The target is a surface antigen BspA-like protein from Brachyspira, possibly a single domain of it.

Target sequence: MEGISALTTVLLPPIQQITAGFFKDCTSLVNVKIPSSIIKINDNSFENCTSLKNIEYLGTSPNALTASPFTSVSPTDLYLPNAASNPNDNRWDNFLGVSWTSIHYGNSITY

Starting antibody Fv, numbered sequentially along each chain: VH: QVQLVESGAEVKKPGSSVKVSCKASGGNLLRYIISWVRQAPGRGLEWMGRFNAGNGKTNYAQNFPGRVTITADKSTSTVYMELRSLTSDDTAVYYCAREGHGLAFGVWGQGTMVTVSS VL: AIRMTQSPSTLSASVGDRVTITCRASQTIEDDLAWYQQKPGKAPKLLIYDATNLQSGVPSRFSGSGSGTEFTLTISSLQPDDFATYYCQQFLFSGQYTFGQGTRLEIK

In silico complex, binder last:
Amino acid sequence: MEGISALTTVLLPPIQQITAGFFKDCTSLVNVKIPSSIIKINDNSFENCTSLKNIEYLGTSPNALTASPFTSVSPTDLYLPNAASNPNDNRWDNFLGVSWTSIHYGNSITY
Amino acid sequence: QVQLVESGAEVKKPGSSVKVSCKASGGNLLRYIISWVRQAPGRGLEWMGRFNAGNGKTNYAQNFPGRVTITADKSTSTVYMELRSLTSDDTAVYYCAREGHGLAFGVWGQGTMVTVSS
Amino acid sequence: AIRMTQSPSTLSASVGDRVTITCRASQTIEDDLAWYQQKPGKAPKLLIYDATNLQSGVPSRFSGSGSGTEFTLTISSLQPDDFATYYCQQFLFSGQYTFGQGTRLEIK
């Protein structure tokens, strides 16, 4: 997937990890859907994904995946179709090491 | 490695306020969630509040009703904590900390000593 | 607010000892618990997040266990660098972080 400039949306199959450089230089990539099966994302997986904005995660717990893959990019919108808002629980606020501008509980990315 | 750098020690009179700053040594602190924690001499850790730069929301500890304000300056990538109506019980070291995995505080400032005395 | 109670308050031990520190929550916090080490004059250092996960760069002699209301920090073979104060912490209800009162680990 590295360097594919026309790729805008990725719907990952039920794999367990995203390896180093997997999406490196995907400069048009905007949307990524992450299955609940993912347990590891390499810090360099999204290097130079300068258009990255929307992350959808199919898991139900922010503690199921402890990764910080967005060290060089700043997505803003987190979609959690299988999670509900809880004003007494801030655990999604820092999911994947990003302070999200918007968290869309119970919603999927609209394509 | 990112380090958090706080403003220098302060001596304050009762009834005044103090404003402590926090910056990252590299990168943009405002892409993270920042908490403030204090520790009086010989005492334990006490959370004061958090600021989420992503959405602009704040949460304040119930133990400081109306006394704490956390703000940020985007142009300087600086987070500030202001504590008002100081008493001698507010003499403490004040830390900023960056939230990481599990909302745990993975990166801390060096601490700012604030002494409140007449 | 959730109260976090640590035991013991002070612990004396020798280099090489196995040390256990307990933290108890007044109600369930699932696995939402962190452990910190603090030496005099220094900022706290994160050891464990989410009850059992070792922070990067922390020696493997440290481990965490527990869930719900009772949590344990274990040091399998105490080193000279480990004499410090230890704090547990939770963040679950109303966005209120709560620290335990601390456990001071002293050289025997």
């Amino acid at each position: 997937m590295e360097g594919i400039s026309a790729l805008t949306t990725v719907l990952l199959p039920p794999i367990q990890q995203i390896t180093a450089g997997f999406f490196k230089d995907c400069t048009s990539l905007v949307n990524v859907k992450i299955p609940s099966s993912i347990i590891k994302i390499n810090d360099n997986s999204f290097e130079n994904c300068t258009s990255l904005k929307n992350i959808e995660y199919l898991g139900t717990s922010p503690n199921a995946l402890t990764a910080s893959p967005f060290t060089s990019v700043s997505p803003t919108d987190l979609y959690l179709p299988n999670a509900a808002s809880n004003p007494n629980d801030n655990r999604w606020d820092n999911f994947l090491g990003v302070s999200w501008t918007s968290i869309h509980y119970g919603n999927s990315i609209t394509y | 490695q990112v380090q958090l750098v706080e403003s220098g020690a302060e001596v304050k009179k009762p009834g005044s306020s103090v404003k402590v700053s926090c910056k990252a040594s590299g990168g943009n602190l405002l892409r993270y969630i920042i908490s403030w924690v204090r520790q009086a001499p010989g005492r334990g850790l006490e959370w004061m509040g958090r600021f989420n730069a992503g959405n602009g929301k704040t949460n304040y500890a119930q133990n400081f009703p109306g006394r704490v304000t956390i703000t940020a300056d985007k142009s300087t990538s600086t987070v500030y904590m202001e504590l008002r109506s100081l008493t001698s019980d507010d003499t403490a070291v004040y830390y900023c900390a960056r939230e990481g995995h599990g909302l745990a505080f993975g990166v801390w400032g060096q601490g700012t000593m604030v002494t409140v005395s007449s | 607010a959730i109260r976090m109670t640590q035991s013991p308050s002070t612990l004396s031990a020798s280099v090489g000892d196995r040390v256990t520190i307990t933290c108890r929550a007044s109600q369930t916090i699932e696995d939402d618990l962190a452990w910190y080490q603090q030496k005099p004059g220094k900022a706290p250092k994160l050891l464990i997040y989410d009850a059992t996960n070792l922070q990067s760069g922390v020696p493997s002699r440290f481990s965490g266990s527990g869930s719900g209301t009772e949590f344990t920090l274990t040091i399998s073979s105490l080193q000279p660098d480990d004499f410090a104060t230890y704090y547990c912490q939770q963040f679950l209800f109303s966005g209120q972080y709560t620290f335990g009162q601390g456990t001071r680990l002293e050289i025997k």

All structures and binding effects described here were predicted by computer, and none was measured.

The first mutant, light-chain D50T, was predicted to enhance affinity. The aspartate in CDR-L2 had only grazed target N63 and T66, whereas threonine packed against N63. A compact, uncharged side chain seemed to suit this polar patch, and the mutant became the parent.

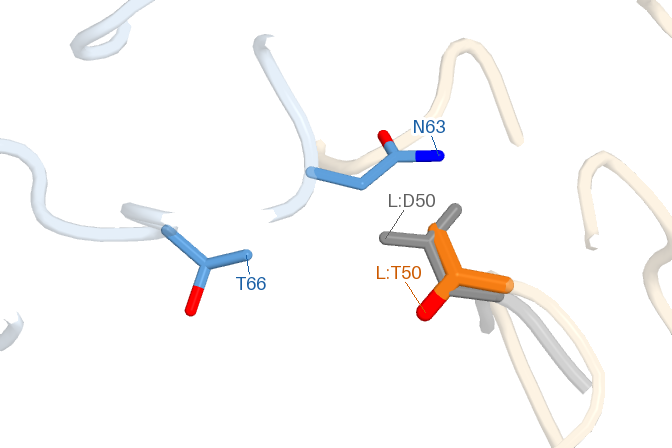
Light-chain D50T beside target N63 and T66, with the old side chain gray, the new one orange and the target's residues blue. In every panel, a dashed line is a polar contact in that particular model; some don't hold up in repeat predictions, and the text doesn't count them.

With heavy-chain L103D, predicted binding dropped sharply. The CDR-H3 leucine had rested against target N90 and R91, and with aspartate the complex could not be modelled reliably. Even with an arginine nearby, a short, charged side chain was apparently a poor substitute for leucine's nonpolar surface.

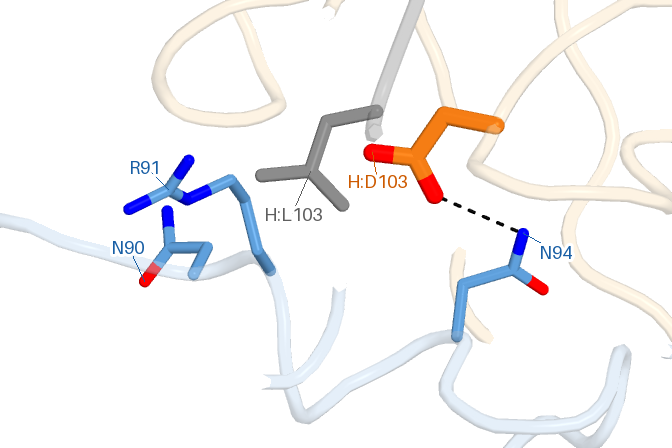
Heavy-chain L103D with target N90, R91 and N94.

Heavy-chain G100H lowered the computed affinity. The glycine had lain just within reach of target N94, and histidine merely brushed S68 and N94. Although heavy-chain L30 gained a backbone hydrogen bond to target S99, this part of CDR-H3 may have needed glycine's small size or flexibility.

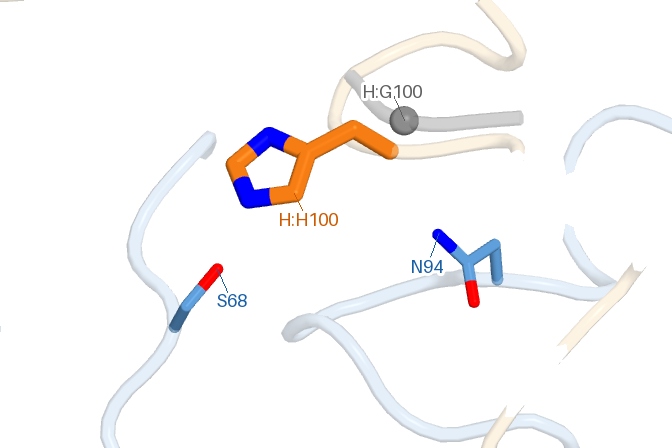
Heavy-chain G100H with target S68 and N94.

The light-chain F93Y mutant was expected to bind about as well as the parent. Either ring in CDR-L3 made only glancing contact with target N88, so the added hydroxyl found no partner. Elsewhere, new packing on target S68 and N63 came with the loss of the hydrogen bond from the heavy-chain G54 backbone to target T101. The parent was kept.

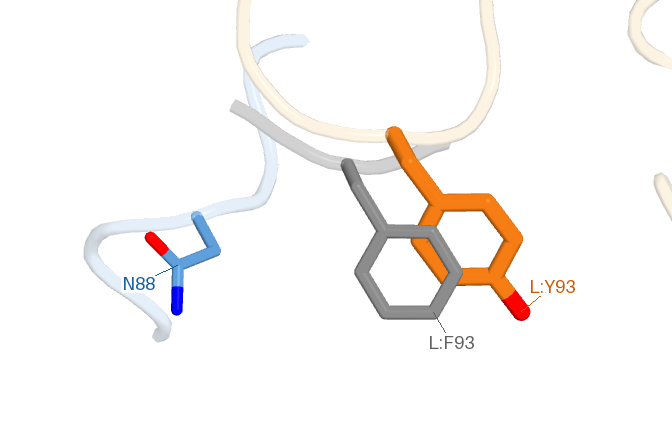
Light-chain F93Y with target N88.

Light-chain L92H was also neutral in the prediction and was not kept. Leucine had packed on target R91, while histidine made no lasting contact. Neighboring light-chain F93 took up packing on R91, which may have compensated.

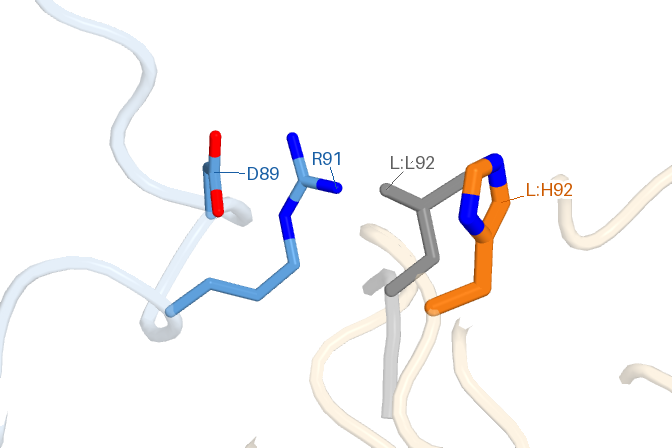
Light-chain L92H with target D89 and R91.

Given heavy-chain I33Y and H101N together, modelled binding fell steeply. In CDR-H1, isoleucine had packed on target D93 and N94, and tyrosine shifted to D93 and S99. In CDR-H3, histidine had packed on target T66 and A67 and hydrogen-bonded to the T66 backbone, whereas asparagine bonded to S68 and the G97 backbone. More hydrogen bonds appeared elsewhere, though the one to target T101 vanished. The new polar contacts apparently could not replace the original fit.

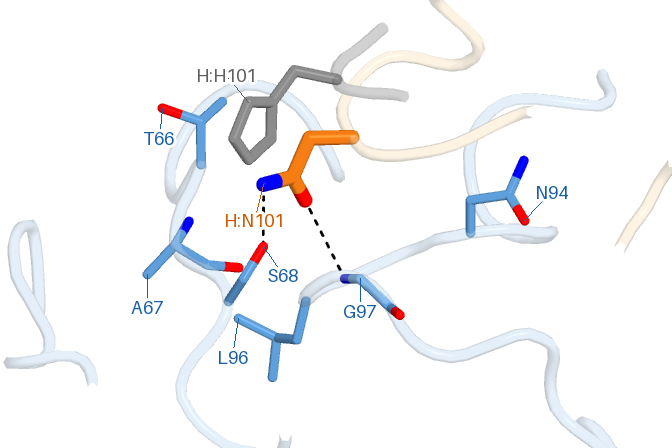
Heavy-chain H101N with target T66, A67, S68, N94 and G97.

Pairing light-chain Y49L with S94M lowered predicted affinity. The framework tyrosine had lightly touched target T66, and leucine lost that contact. In CDR-L3, serine had shared a backbone-to-backbone hydrogen bond with target N88. Methionine instead packed on target N90, which heavy-chain R50 stopped packing against. Either replacement could have been responsible.

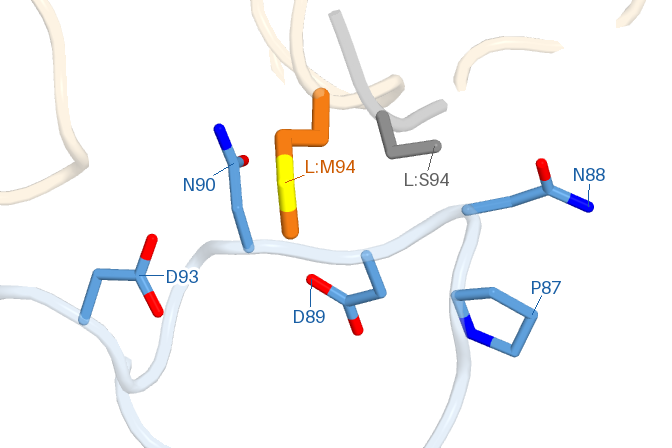
Light-chain S94M with target N88, D89 and N90.

The heavy-chain N59L mutant was computed to bind about as well as the parent, which stayed in place. Both side chains in CDR-H2 only skimmed target N90. Heavy-chain R50 again lost its packing on N90, suggesting that this contact alone mattered little.

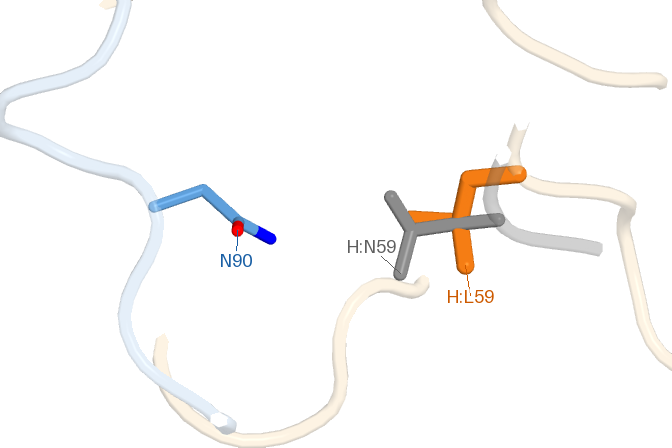
Heavy-chain N59L with target N90.

Heavy-chain N55W was predicted to reduce affinity greatly. The CDR-H2 asparagine had made faint contact with target W100 and T101, while tryptophan hydrogen-bonded to the W100 backbone and packed on I103. Hydrogen bonds around target S99 rearranged, and heavy-chain G54 switched from T101 to S99. The large ring may have pushed the loop out of its preferred position, despite making more contact itself.

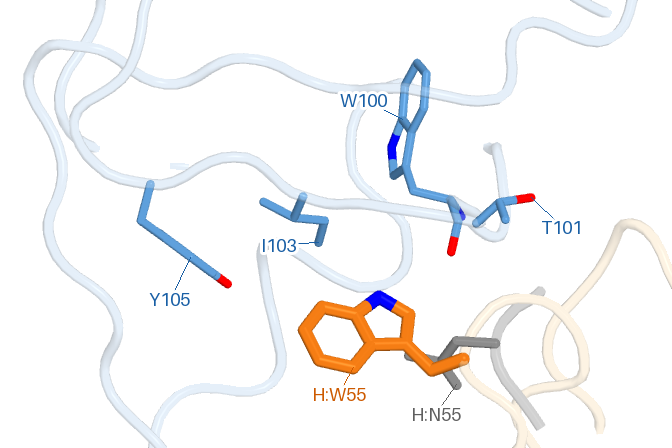
Heavy-chain N55W with target W100, T101 and I103.

With heavy-chain I33Y alone, expected binding dropped. Tyrosine again traded isoleucine's packing on target N94 for S99, adding a backbone hydrogen bond there. Heavy-chain K57 gained a salt bridge to target D93, but the bond to T101 was lost. The ring probably fitted less well than isoleucine, and the steeper fall of the earlier pair suggested that H101N had added its own cost.

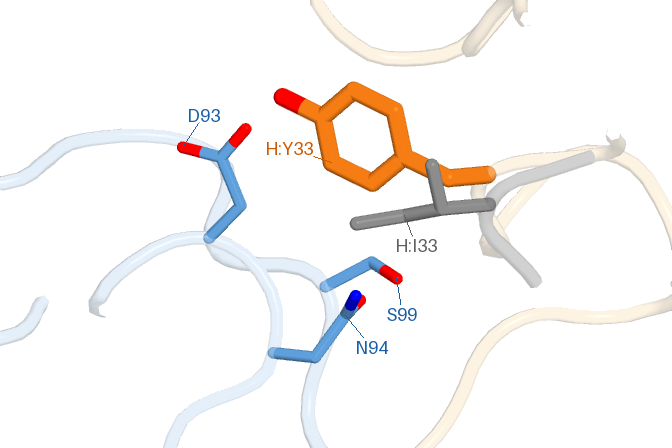
Heavy-chain I33Y with target D93, N94 and S99.

Heavy-chain N52W with L103S lowered modelled affinity severely. The CDR-H2 asparagine had sat at the fringe of target D93 and S99, and the leucine had packed on N90 and R91. No dependable binding arrangement emerged for the mutant. Crowding by tryptophan, lost packing with serine, or both could have been the cause.

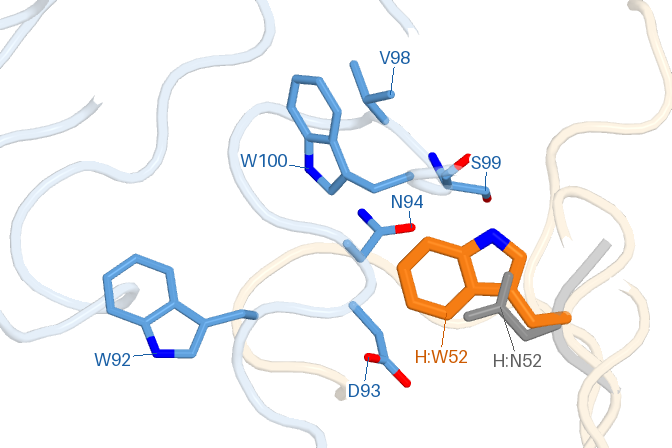
Heavy-chain N52W, overlaid on the parent's structure, with target D93, N94 and S99.

The mutant combining light-chain L92Y and F93T was predicted to bind better and became the new parent. Tyrosine gave up leucine's packing on target R91, and threonine grazed D89 where phenylalanine had grazed N88. The only contact gained elsewhere was light-chain D31 packing on target N63, also seen with the neutral F93Y. The contacts did not explain the gain, and neither replacement could be credited separately.

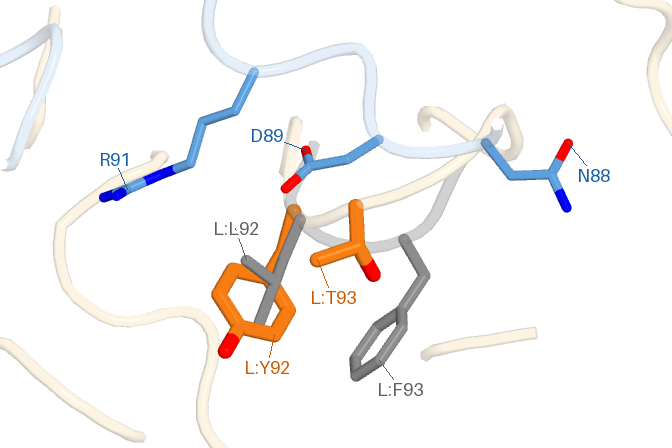
Light-chain L92Y and F93T with target N88, D89 and R91.

Light-chain T50R plus T93H strongly reduced predicted affinity. Arginine kept threonine's packing on target N63 and added hydrogen bonds to the N63 backbone and T66. Histidine went beyond threonine's slight contact with target D89, packing on D89 and R91 and bonding to R91. However, heavy-chain H101 lost its hydrogen bond to target S68, and light-chain D31 its packing on N63. One or both larger side chains may have unsettled their neighbors.

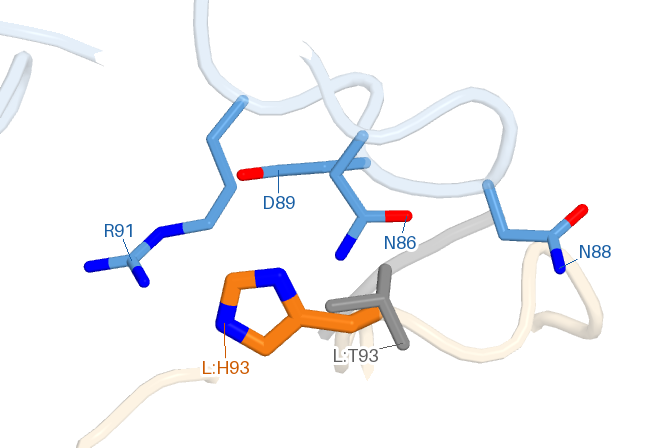
Light-chain T93H with target N88, D89 and R91.

Given light-chain D32T and T50Q, computed binding fell. The CDR-L1 aspartate had hydrogen-bonded to target N63 and formed a salt bridge with R91, whereas threonine retained only the packing on R91. Glutamine at position 50 still packed on N63 and added a bond to its backbone. Losing the charge pair was a plausible cause, though it was not tested alone.

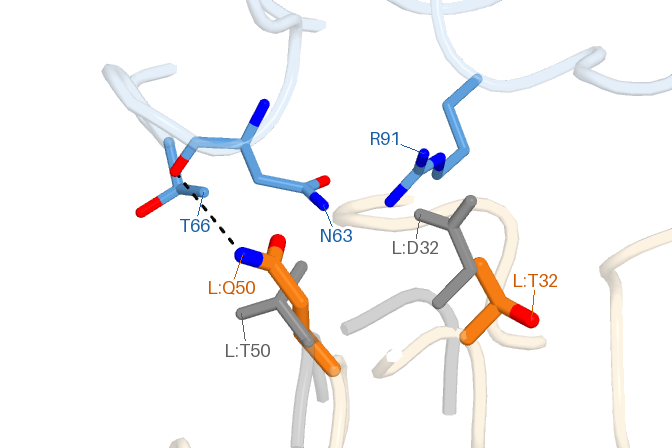
Light-chain D32T and T50Q with target N63, T66 and R91.

Heavy-chain I33D lowered expected affinity drastically. In this parent, isoleucine packed on target D93, N94 and S99, and the mutant yielded no credible complex. Aspartate probably both sacrificed that packing and brought a negative charge too near D93.

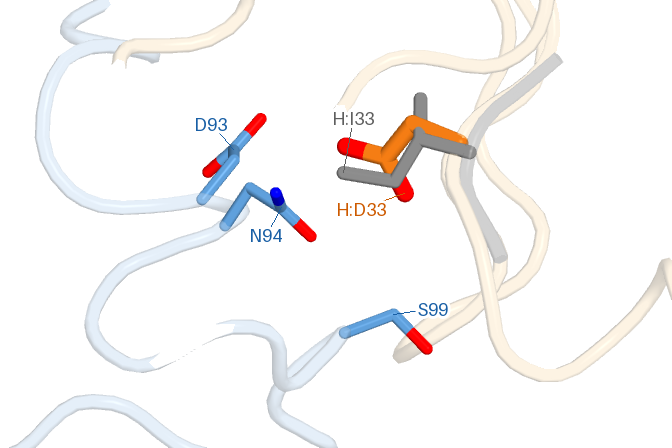
Heavy-chain I33D, overlaid on the parent's structure, with target D93, N94 and S99.

The mutant with heavy-chain L103K and light-chain N53P was modelled to bind worse. Where leucine had packed on target N90, lysine packed on N90 and R91, bonded to the N90 backbone and formed a salt bridge with D93. Proline in CDR-L2 lost asparagine's slight contact with target T66. Heavy-chain E99 also ended up near the like-charged target D93, and light-chain D32 stopped packing on R91, which may have offset the new salt bridge.

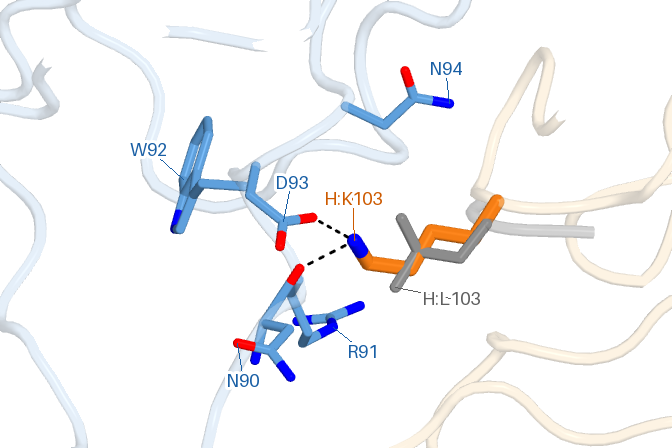
Heavy-chain L103K with target N90, R91 and D93.

Heavy-chain Y32D with I33P caused a large predicted loss of affinity. Tyrosine had only brushed target S99, while isoleucine had packed on D93, N94 and S99. The mutant could not be placed on the target with confidence. Proline may have distorted CDR-H1, although the added charge could also have contributed.

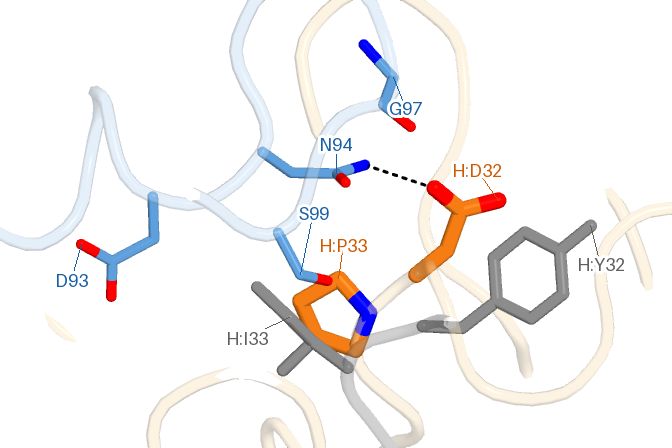
Heavy-chain Y32D and I33P with target D93, N94 and S99.

With heavy-chain I33F, predicted binding dropped sharply. No reliable complex remained to show what replaced isoleucine's packing on target D93, N94 and S99. Since phenylalanine is also nonpolar, shape seemed to matter as well as hydrophobicity, in line with the tyrosine result.

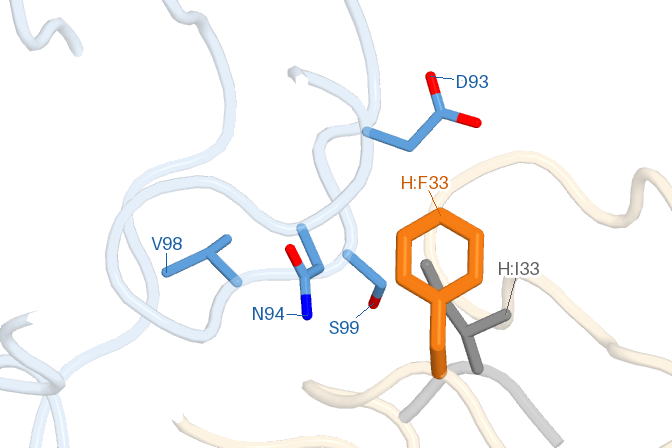
Heavy-chain I33F with target D93, N94 and S99.

The best design overall carried light-chain D50T, L92Y and F93T, with the heavy chain unchanged. It was predicted to bind far better than the starting antibody, though its modelled interface was only moderately certain.

Final sequence: VH: QVQLVESGAEVKKPGSSVKVSCKASGGNLLRYIISWVRQAPGRGLEWMGRFNAGNGKTNYAQNFPGRVTITADKSTSTVYMELRSLTSDDTAVYYCAREGHGLAFGVWGQGTMVTVSS VL: AIRMTQSPSTLSASVGDRVTITCRASQTIEDDLAWYQQKPGKAPKLLIYTATNLQSGVPSRFSGSGSGTEFTLTISSLQPDDFATYYCQQFYTSGQYTFGQGTRLEIK

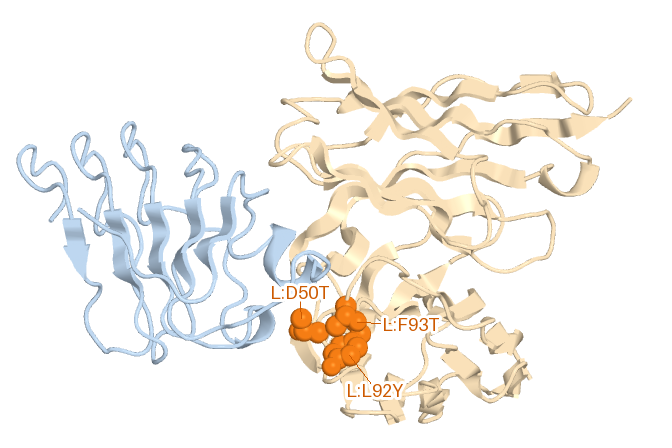
The whole final complex, with the target pale blue, the binder pale orange and the side chains that differ from the start as orange spheres.

For this target, the predictions favored keeping the heavy-chain core: branched, nonpolar I33 against target D93, N94 and S99, leucine at 103 against N90, glycine at 100 beside N94, and probably histidine at 101 along T66 to S68. Two heavy-chain arginines, never replaced, also carried the modelled interface. R31 hydrogen-bonded to the backbone of target F70, T71 and V73, and R50 paired with D93.

On the light-chain side, they favored a small, neutral threonine at 50 against target N63, and tyrosine and threonine together at 92 and 93. Acidic light-chain E30, D31 and D32 all formed salt bridges with target R91 and looked worth preserving.

The predictions disfavored aromatic rings at heavy-chain 33, aspartate at heavy-chain 33 or 103, and tryptophan at heavy-chain 55. Larger side chains that added hydrogen bonds repeatedly came with weaker predicted binding, so a compact fit appeared more valuable than extra contacts.